The target is a DUF2262 domain-containing protein from Cyanophyceae.

Target sequence: MWFWEKESVEYEVFKKYEPALLTIGVNFADAEVQDALEGCSLDLEDALRSAIEYALWLSEHEKEIFPNALLIRALQDNWKPKAWRDEYLEREMFSSPGQRWWNAAEKMWGRDVRNQLVVDVFFDGAGEFIKFSNGKEIRVKTAWVWGWERLLEYASPISVYR

Starting minibinder sequence: DILDYAPYILGFSFNVPDVEELEARVVEDDDRLELLVRYRGRRYRIEIVLVGDRIEVYIDGELVAERSVEEGIFSANNVNVAFRRYLKRKQ

In silico complex, binder last:
């Protein structure tokens, strides 16, 4: 549970950028990260955009990202983005484990089978999940570890005969 | 637990056309993720090992990077940087 009220401007802004920040490795359970977020109320969107923009620059220049420190500095120093574009959120380095799984499923099963077996890939606040058309769900992190043969069996239509 | 990091690493090879993931396995007893990747016709074995509160990256048996878990979740960017640094040293 976050210290922002649900449906507040700050909560809506945070949720827009949270997936990208999580994907580069920000640990939102870290107390210093939480303190920096709580202390940054008026310029939150600019700080989040700046952190992501800088992470992109670091990646493009083959430099290591230290994501907690990067985000904390952006929040504490009220960084401003230089040339923000919403398309940055769609860069491969910001693809979540769920997005990567969705794309991998197309390669492994083909688009038609993936679309028949998978109803949704979604984030519920505790993590990313896959919902299959047979009614079963699985955490994305578990799906990545199981391997594709086991996962296909799990996702296939349920036998109801004896 | 290395399973907390694996989802942020494993999708990397499927989404990067210059690097092809050939094999991947999680060795839970050793807190290790093992990748076999191909880049420009050559195979590389990448191991990401959790040792206490540190993450160590080995490429073909050589330690190439280490990082504290307190600095954030280890991710595909970290693997990519370590891999590219390793390749530069071998030129």
């Amino acid at each position: 549970m976050w210290f922002w009220e649900k449906e507040s401007v700050e909560y809506e802004v945070f949720k827009k950028y949270e997936p990208a920040l999580l994907t580069i490795g920000v640990n939102f359970a870290d107390a210093e990260v939480q303190d920096a977020l709580e202390g940054c109320s008026l310029d939150l969107e600019d700080a989040l955009r700046s952190a992501i923009e800088y992470a992109l620059w670091l990646s493009e220049h083959e430099k290591e990202i230290f994501p907690n420190a990067l985000l904390i500095r952006a929040l504490q120093d009220n960084w401003k983005p230089k040339a923000w574009r919403d398309e940055y959120l769609e860069r491969e380095m910001f693809s979540s484990p769920g997005q990567r799984w969705w794309n991998a499923a197309e390669k492994m099963w083909g688009r038609d089978v993936r679309n028949q077996l998978v109803v949704d890939v979604f984030f519920d606040g505790a993590g990313e999940f896959i919902k299959f058309s047979n009614g079963k769900e699985i955490r994305v992190k578990t799906a990545w570890v199981w391997g594709w043969e086991r996962l296909l069996e799990y996702a296939s239509p349920i036998s109801v005969y004896r | 637990d290395i399973l907390d990091y694996a989802p942020y690493i494993l999708g990397f090879s499927f989404n990067v056309p210059d690097v092809e993931e050939l094999e991947a396995r999680v060795v839970e007893d050793d807190d290790r993720l093992e990748l076999l990747v191909r880049y420009r016709g050559r195979r590389y074995r990448i191991e990401i090992v959790l040792v206490g509160d540190r993450i160590e990256v080995y490429i073909d048996g050589e330690l190439v990077a280490e990082r504290s878990v307190e600095e954030g979740i280890f991710s595909a960017n970290n693997v990519n940087v370590a891999f590219r640094r390793y390749l530069k040293r071998k030129q």

Every structure here was computed rather than measured, and every verdict on binding is a prediction drawn from the modeled interface.

The first mutant, R67V in the binder's fifth strand, ranked worse than the starting design. The arginine had only grazed the target's E64, I65 and P67, yet with valine there the binder could not be placed reliably. A short, branched side chain may lack the reach to engage this target loop. The starting design remained the parent sequence.

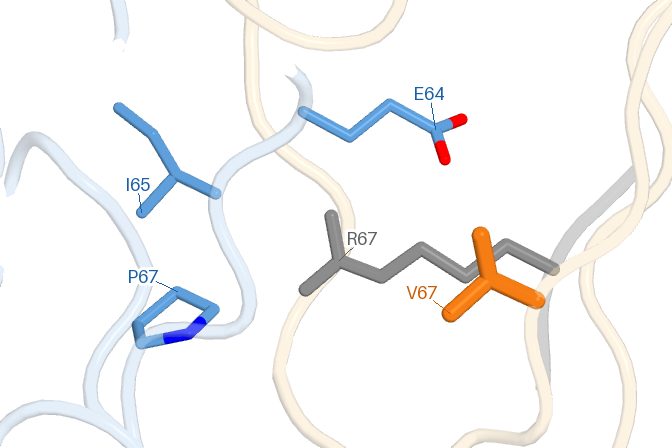
R67V beside the target's E64, I65 and P67, with the old side chain in gray, the new one in orange and target residues in blue. Here and below, any dashes link polar atoms that lie close in one sampled model; a bond that most other predictions lack is treated as absent in the text.

L10I, V27D and I73E together ranked better and became the parent sequence. In the binder's first helix, L10 had rested on the target's W144, whereas isoleucine made no lasting contact. Position 27, in the first strand, stayed off the target. Loop residue I73 had packed and made a backbone hydrogen bond with the target's G25, while glutamate only brushed the target's I65, F66 and P67.

The new contacts formed elsewhere. Binder P7 met target W144, binder R67 formed a salt bridge with target E64, and binder G72 bonded backbone to backbone with target N68. That rearrangement may explain the gain, but no single edit can take the credit.

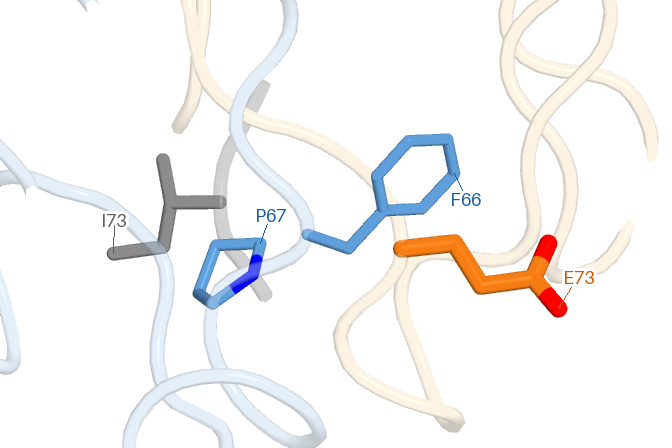
I73E near the target's F66 and P67, with the old binder laid onto the new pose.

With P7W and N15H, both in the first helix, computed binding fell sharply, and the pair was dropped. Binder P7 had nestled against the target's P97, K141 and W144, and N15 had hydrogen-bonded to the target's E92. The mutant had no dependable pose. Tryptophan may be too bulky for the proline's spot, though the histidine could also have contributed.

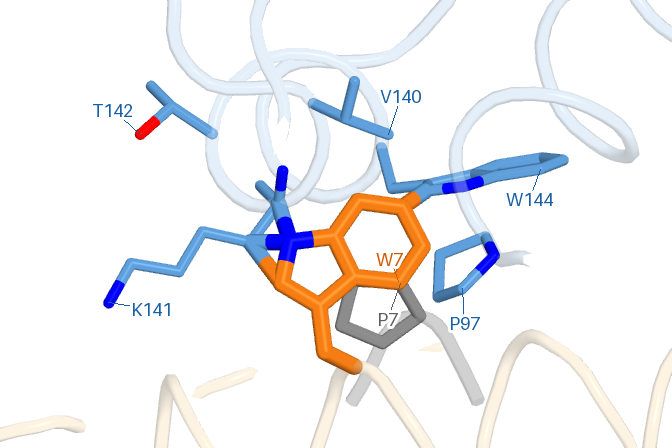
P7W among the target's P97, V140, K141, T142 and W144.

The combination of Y8G, R67E and E73K ranked far lower than the parent sequence. Glycine removed a first-helix ring that had lain on the target's T23 and P97. Glutamate at 67 replaced a salt bridge to the target's E64 with a like charge, and lysine reversed the charge of a loop residue that hardly met the target. No convincing complex emerged, and the first two edits are the more plausible causes.

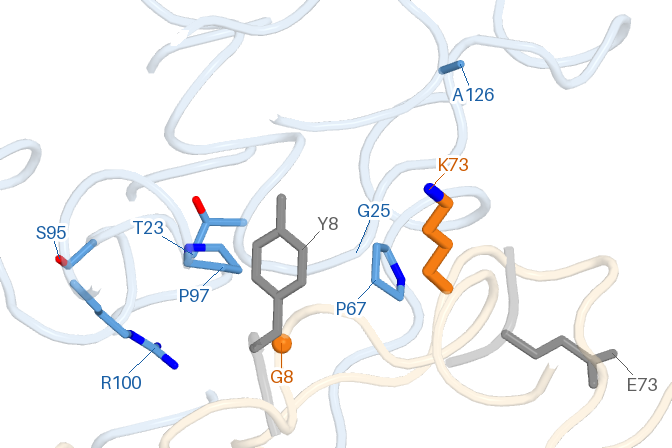
Y8G and E73K, shown with the target's T23, G25, P67, S95, P97, R100 and A126.

F14M, in the first helix, was strongly disfavored by the calculation. Neither phenylalanine nor methionine held a steady contact with the target, so the local contacts do not explain the result. Elsewhere, binder P7 left target W144, and the hydrogen bonds from binder N15 to target E92 and from binder G72 to target N68 disappeared. Others formed, suggesting a shift in how the binder sat. The phenylalanine stayed.

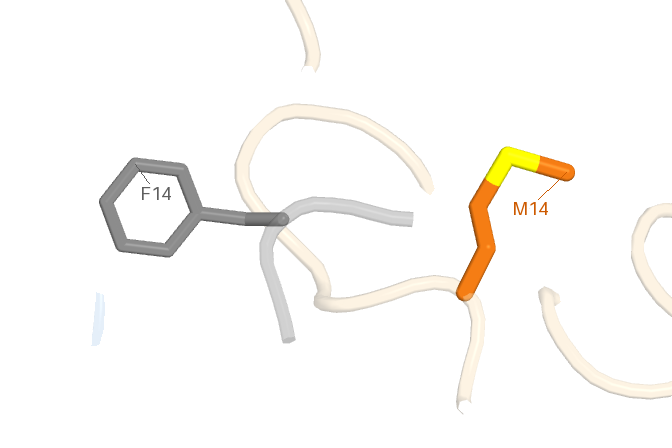
F14M, with the old binder laid onto the new pose and no target residue close enough to be drawn.

D4N, near the start of the same helix, also ranked much worse. The aspartate's salt bridge with the target's K141 became a hydrogen bond from a neutral asparagine. Nearby, binder L3, P7 and Y8 lost their packing on the target's V145, P97 and T23, respectively. The negative charge probably helped hold this end of the helix in place.

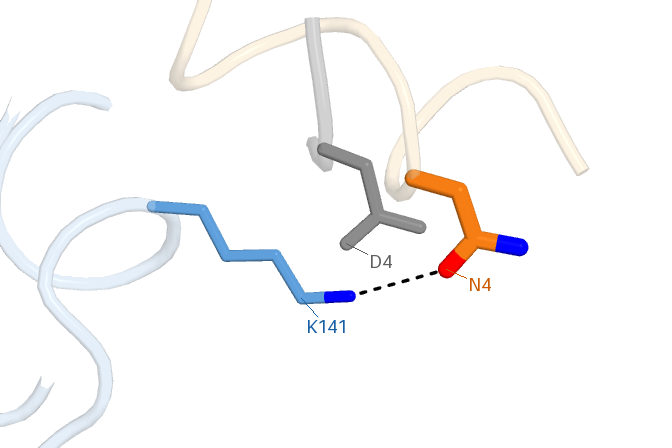
D4N next to the target's K141.

R67Y sent computed binding up by a wide margin and gave a new parent sequence. The arginine had made a salt bridge with the target's E64 and packed on its F66. Tyrosine hydrogen-bonded to E64 and lay against both residues, although binder N15 lost its bond to target E92. A broad ring with a polar tip seems to suit neighboring acidic and aromatic side chains, and valine had offered neither feature.

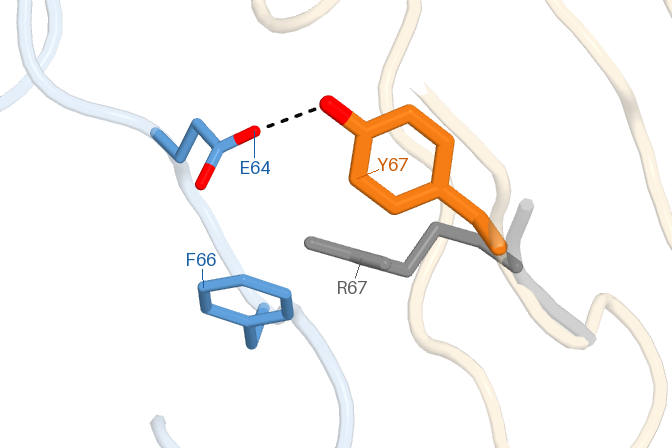
R67Y with the target's E64 and F66.

The next mutant carried P7F, Y67W and V81Y, and it ranked far worse. Each edit enlarged a binder residue already touching the target: P7 at P97, K141 and W144, Y67 at E64 and F66, and the second helix's V81 at E62, K63 and E64. The complex could no longer be modeled with confidence. Crowding is a reasonable guess, especially as both mutants with an aromatic at position 7 fared badly, but neither tested that edit alone.

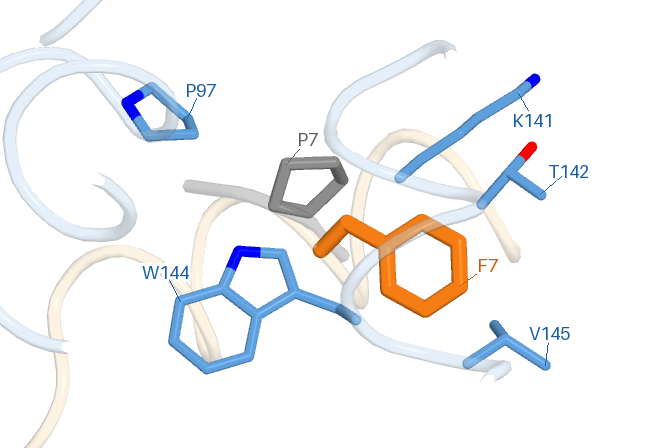
P7F among the target's P97, K141, T142, W144 and V145.

Pairing Y8R with R84E lowered computed binding steeply and left the pose uncertain. Binder Y8 had packed on the target's T23 and P97, with a backbone hydrogen bond to its R100. Binder R84, in the second helix, had formed a salt bridge with the target's E62. Each replacement put a charge near a like charge on the target, so repulsion at either site could be responsible. Neither was kept.

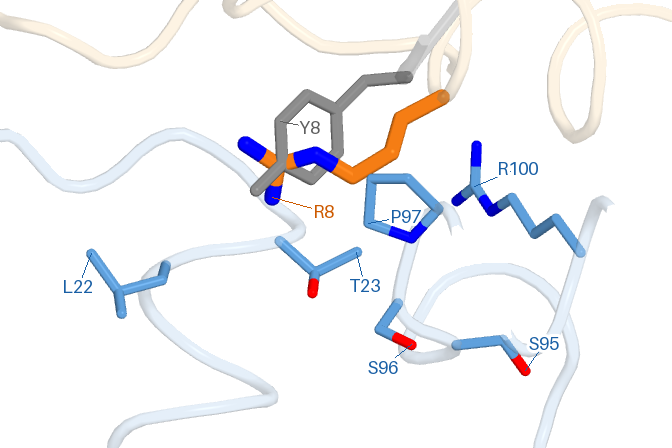
Y8R near the target's L22, T23, S95, S96, P97 and R100, with the mutant laid onto the earlier design's pose.

G11S and A24V were favored by the calculation, and both were carried forward. Glycine 11 in the first helix had made no steady contact, but serine packed against the target's R100 and W144. In the first strand, valine lightly touched the target's W144 and V145, which alanine had not. Binder F12 also gained packing on target R100, and binder F14 on target A104 and M108, while binder P7 slipped off W144. Modest additions of bulk may have helped seat the helix, though the two edits cannot be separated.

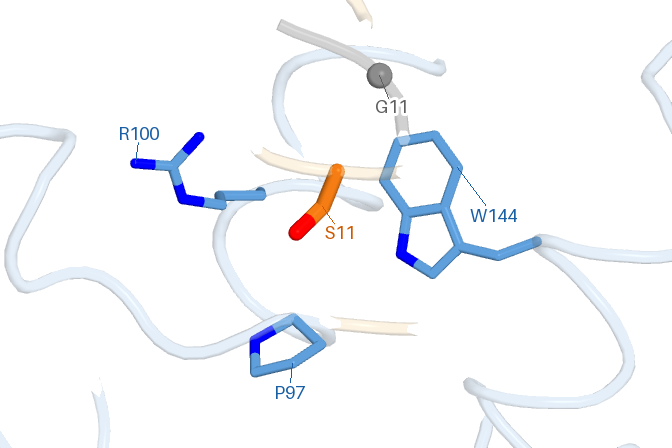
G11S beside the target's P97, R100 and W144.

R84Y ranked far below this new parent sequence. The arginine had both packed against the target's E62 and paired with its charge, and the tyrosine mutant found no reliable pose. Tyrosine had served well opposite a glutamate at binder position 67, but this site on the second helix appears to need a positive charge.

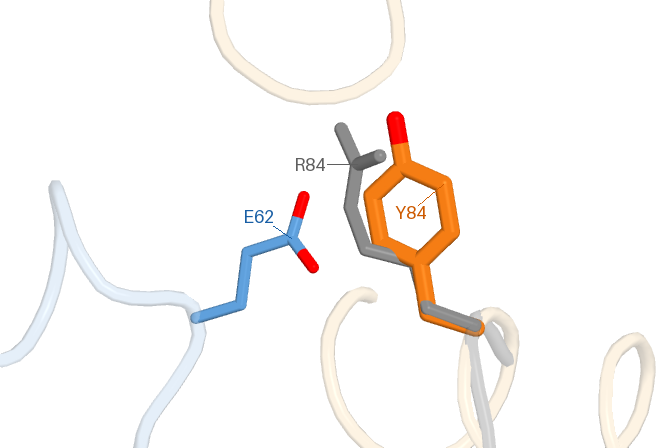
R84Y and the target's E62, with the mutant laid onto the earlier design's pose.

For Y8F, which removed only a hydroxyl from the first helix, computed binding went down a long way. The ring still packed on the target's T23 and P97, so its own contacts offer little explanation. Farther along the helix, binder F14 lost the target's A104 and M108, and binder N15 lost a hydrogen bond to the target's K107. The hydroxyl may influence how the whole helix settles, and tyrosine was retained.

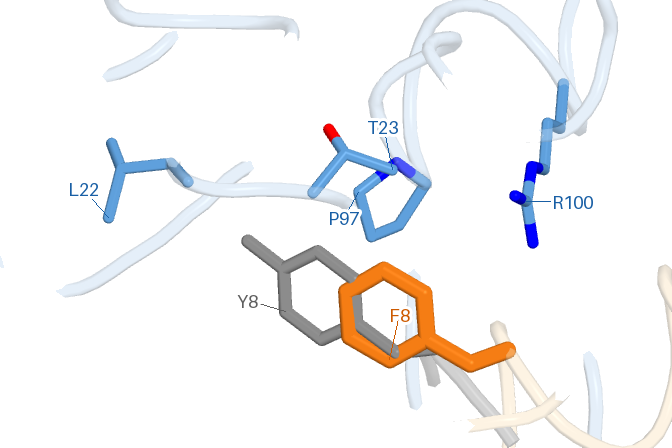
Y8F with the target's L22, T23, P97 and R100.

The calculation heavily disfavored R85F in the second helix. Binder R85 had lain along the target's E64 and formed a salt bridge with it, and without it no trustworthy pose was found. Phenylalanine has neither a charge nor a hydrogen bond donor in its side chain, which likely makes it a poor partner for that carboxylate.

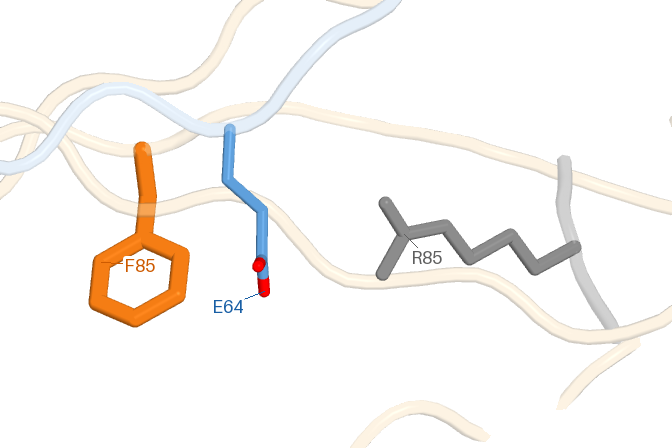
R85F and the target's E64, with the mutant laid onto the earlier design's pose.

S75Y with K88N ranked lower, leaving the parent sequence unchanged. Serine 75, in the loop before the second helix, had hydrogen-bonded to the backbone of the target's I24. Tyrosine gave up that bond while packing on the target's I24, I65 and P67. On the helix itself, K88N removed a faint contact with the target's E62. Binder N77 lost its hydrogen bonds to the target's S59 and K63 backbone, so the larger ring may have displaced its neighbor.

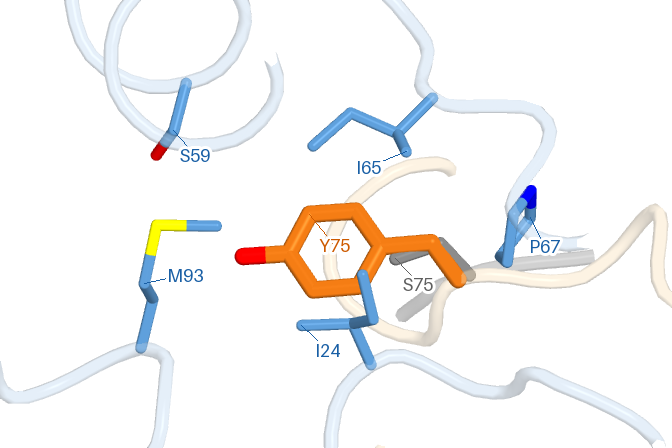
S75Y among the target's I24, S59, I65, P67 and M93.

N78A, early in the second helix, brought a large drop in computed binding. The asparagine had packed on the target's E64 and hydrogen-bonded to the backbone of its I65, whereas alanine made no stable contact. Binder N77 also lost its bond to target S59, and binder V81 came off target E62. The amide probably anchored the helix to the target's loop in a way a methyl group cannot.

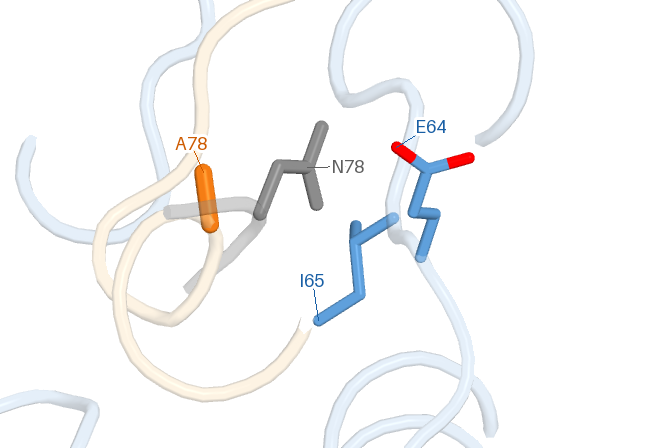
N78A beside the target's E64 and I65.

A mutant with I10E, F12V and N15D, all in the first helix, ranked much lower and could not be confidently positioned. In the parent sequence, I10 packed on the target's W144, F12 on its M93 and R100, and N15 hydrogen-bonded to its E92 and K107. The edits put a charge against a tryptophan, shrank a packing surface and brought an acid near a glutamate. Any of these could have hurt.

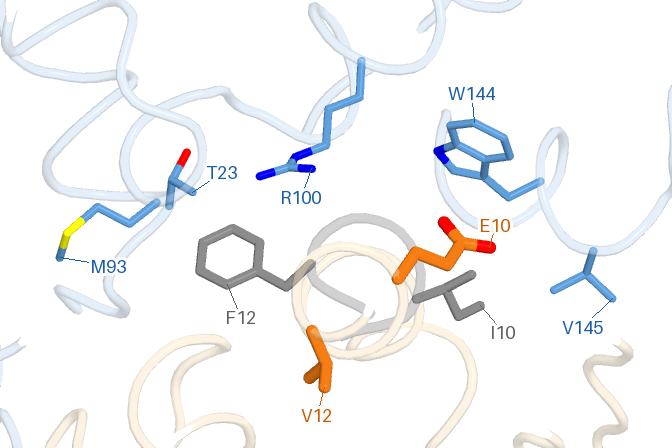
I10E and F12V with the target's T23, M93, R100, W144 and V145.

F14M together with R84K ranked higher, and both edits were kept. Methionine preserved the phenylalanine's packing on the target's A104, M108 and W144, though not on W148. Lysine maintained the salt bridge with the target's E62. Binder L3, D4 and P7 also regained contact with the target's V145, K141 and W144, respectively.

F14M alone had ranked far worse in an earlier parent sequence, where position 14 had no steady target contact. Here it faced a hydrophobic patch that a flexible methionine could plausibly fit. Its effect may depend on that setting, or the gain may belong to R84K.

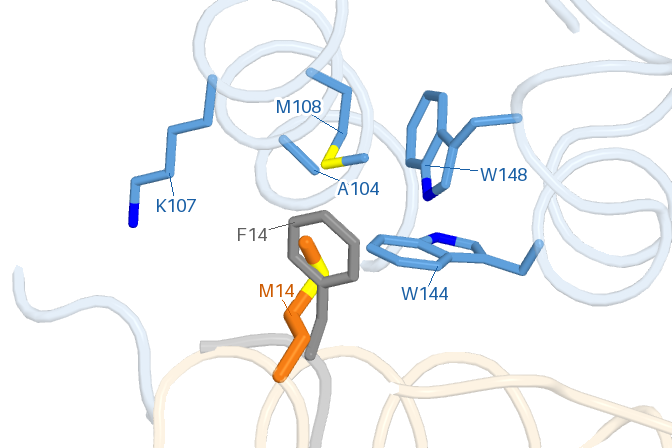
F14M with the target's A104, K107, M108, W144 and W148.

That mutant was the best design overall, ranking far better than the start with a confidently predicted interface. It carried L10I, G11S, F14M, A24V, V27D, R67Y, I73E and R84K.

Final minibinder sequence: DILDYAPYIISFSMNVPDVEELEVRVDEDDDRLELLVRYRGRRYRIEIVLVGDRIEVYIDGELVAEYSVEEGEFSANNVNVAFKRYLKRKQ

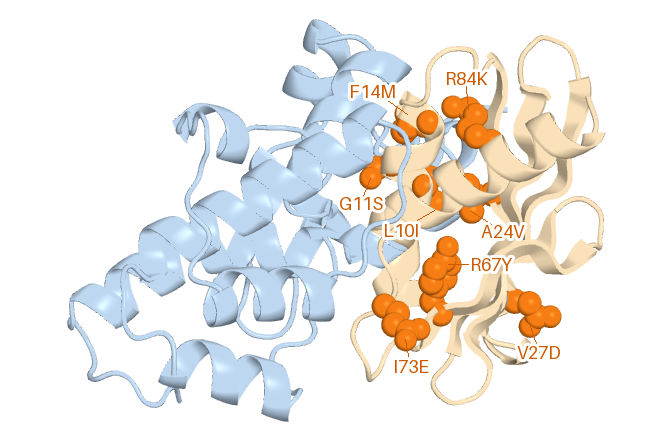
The final complex, with the target in pale blue, the binder in pale orange and side chains that differ from the start as orange spheres.

The predictions favor a binder that holds two regions of this target. On one side, the binder's first helix wants an acid at 4 for the target's K141, a compact proline at 7, and tyrosine at 8 against the target's T23 and P97. A small serine at 11 fits by the target's R100 and W144, while hydrophobic side chains at binder positions 3, 10, 14 and 24 cover the surface formed by the target's A104, M108, W144 and V145.

On the other side, the target's loop from E62 to F66 calls for hydrogen bonds and positive charge. The calculation favors tyrosine at binder position 67, the clearest gain from a single edit, with serine at 75 and asparagines at 77 and 78 bonding to the target's backbone. Valine at 81 supplies packing, lysine or arginine at 84 meets the target's E62, and arginine at 85 meets its E64.

The predictions argue against replacing those basic residues with aromatics, neutralizing binder D4, or stripping the polar groups from binder Y8 and N78. Extra bulk at 7, 75 or 81 and like charges across the interface also look unfavorable, though that evidence comes only from mutants with several edits.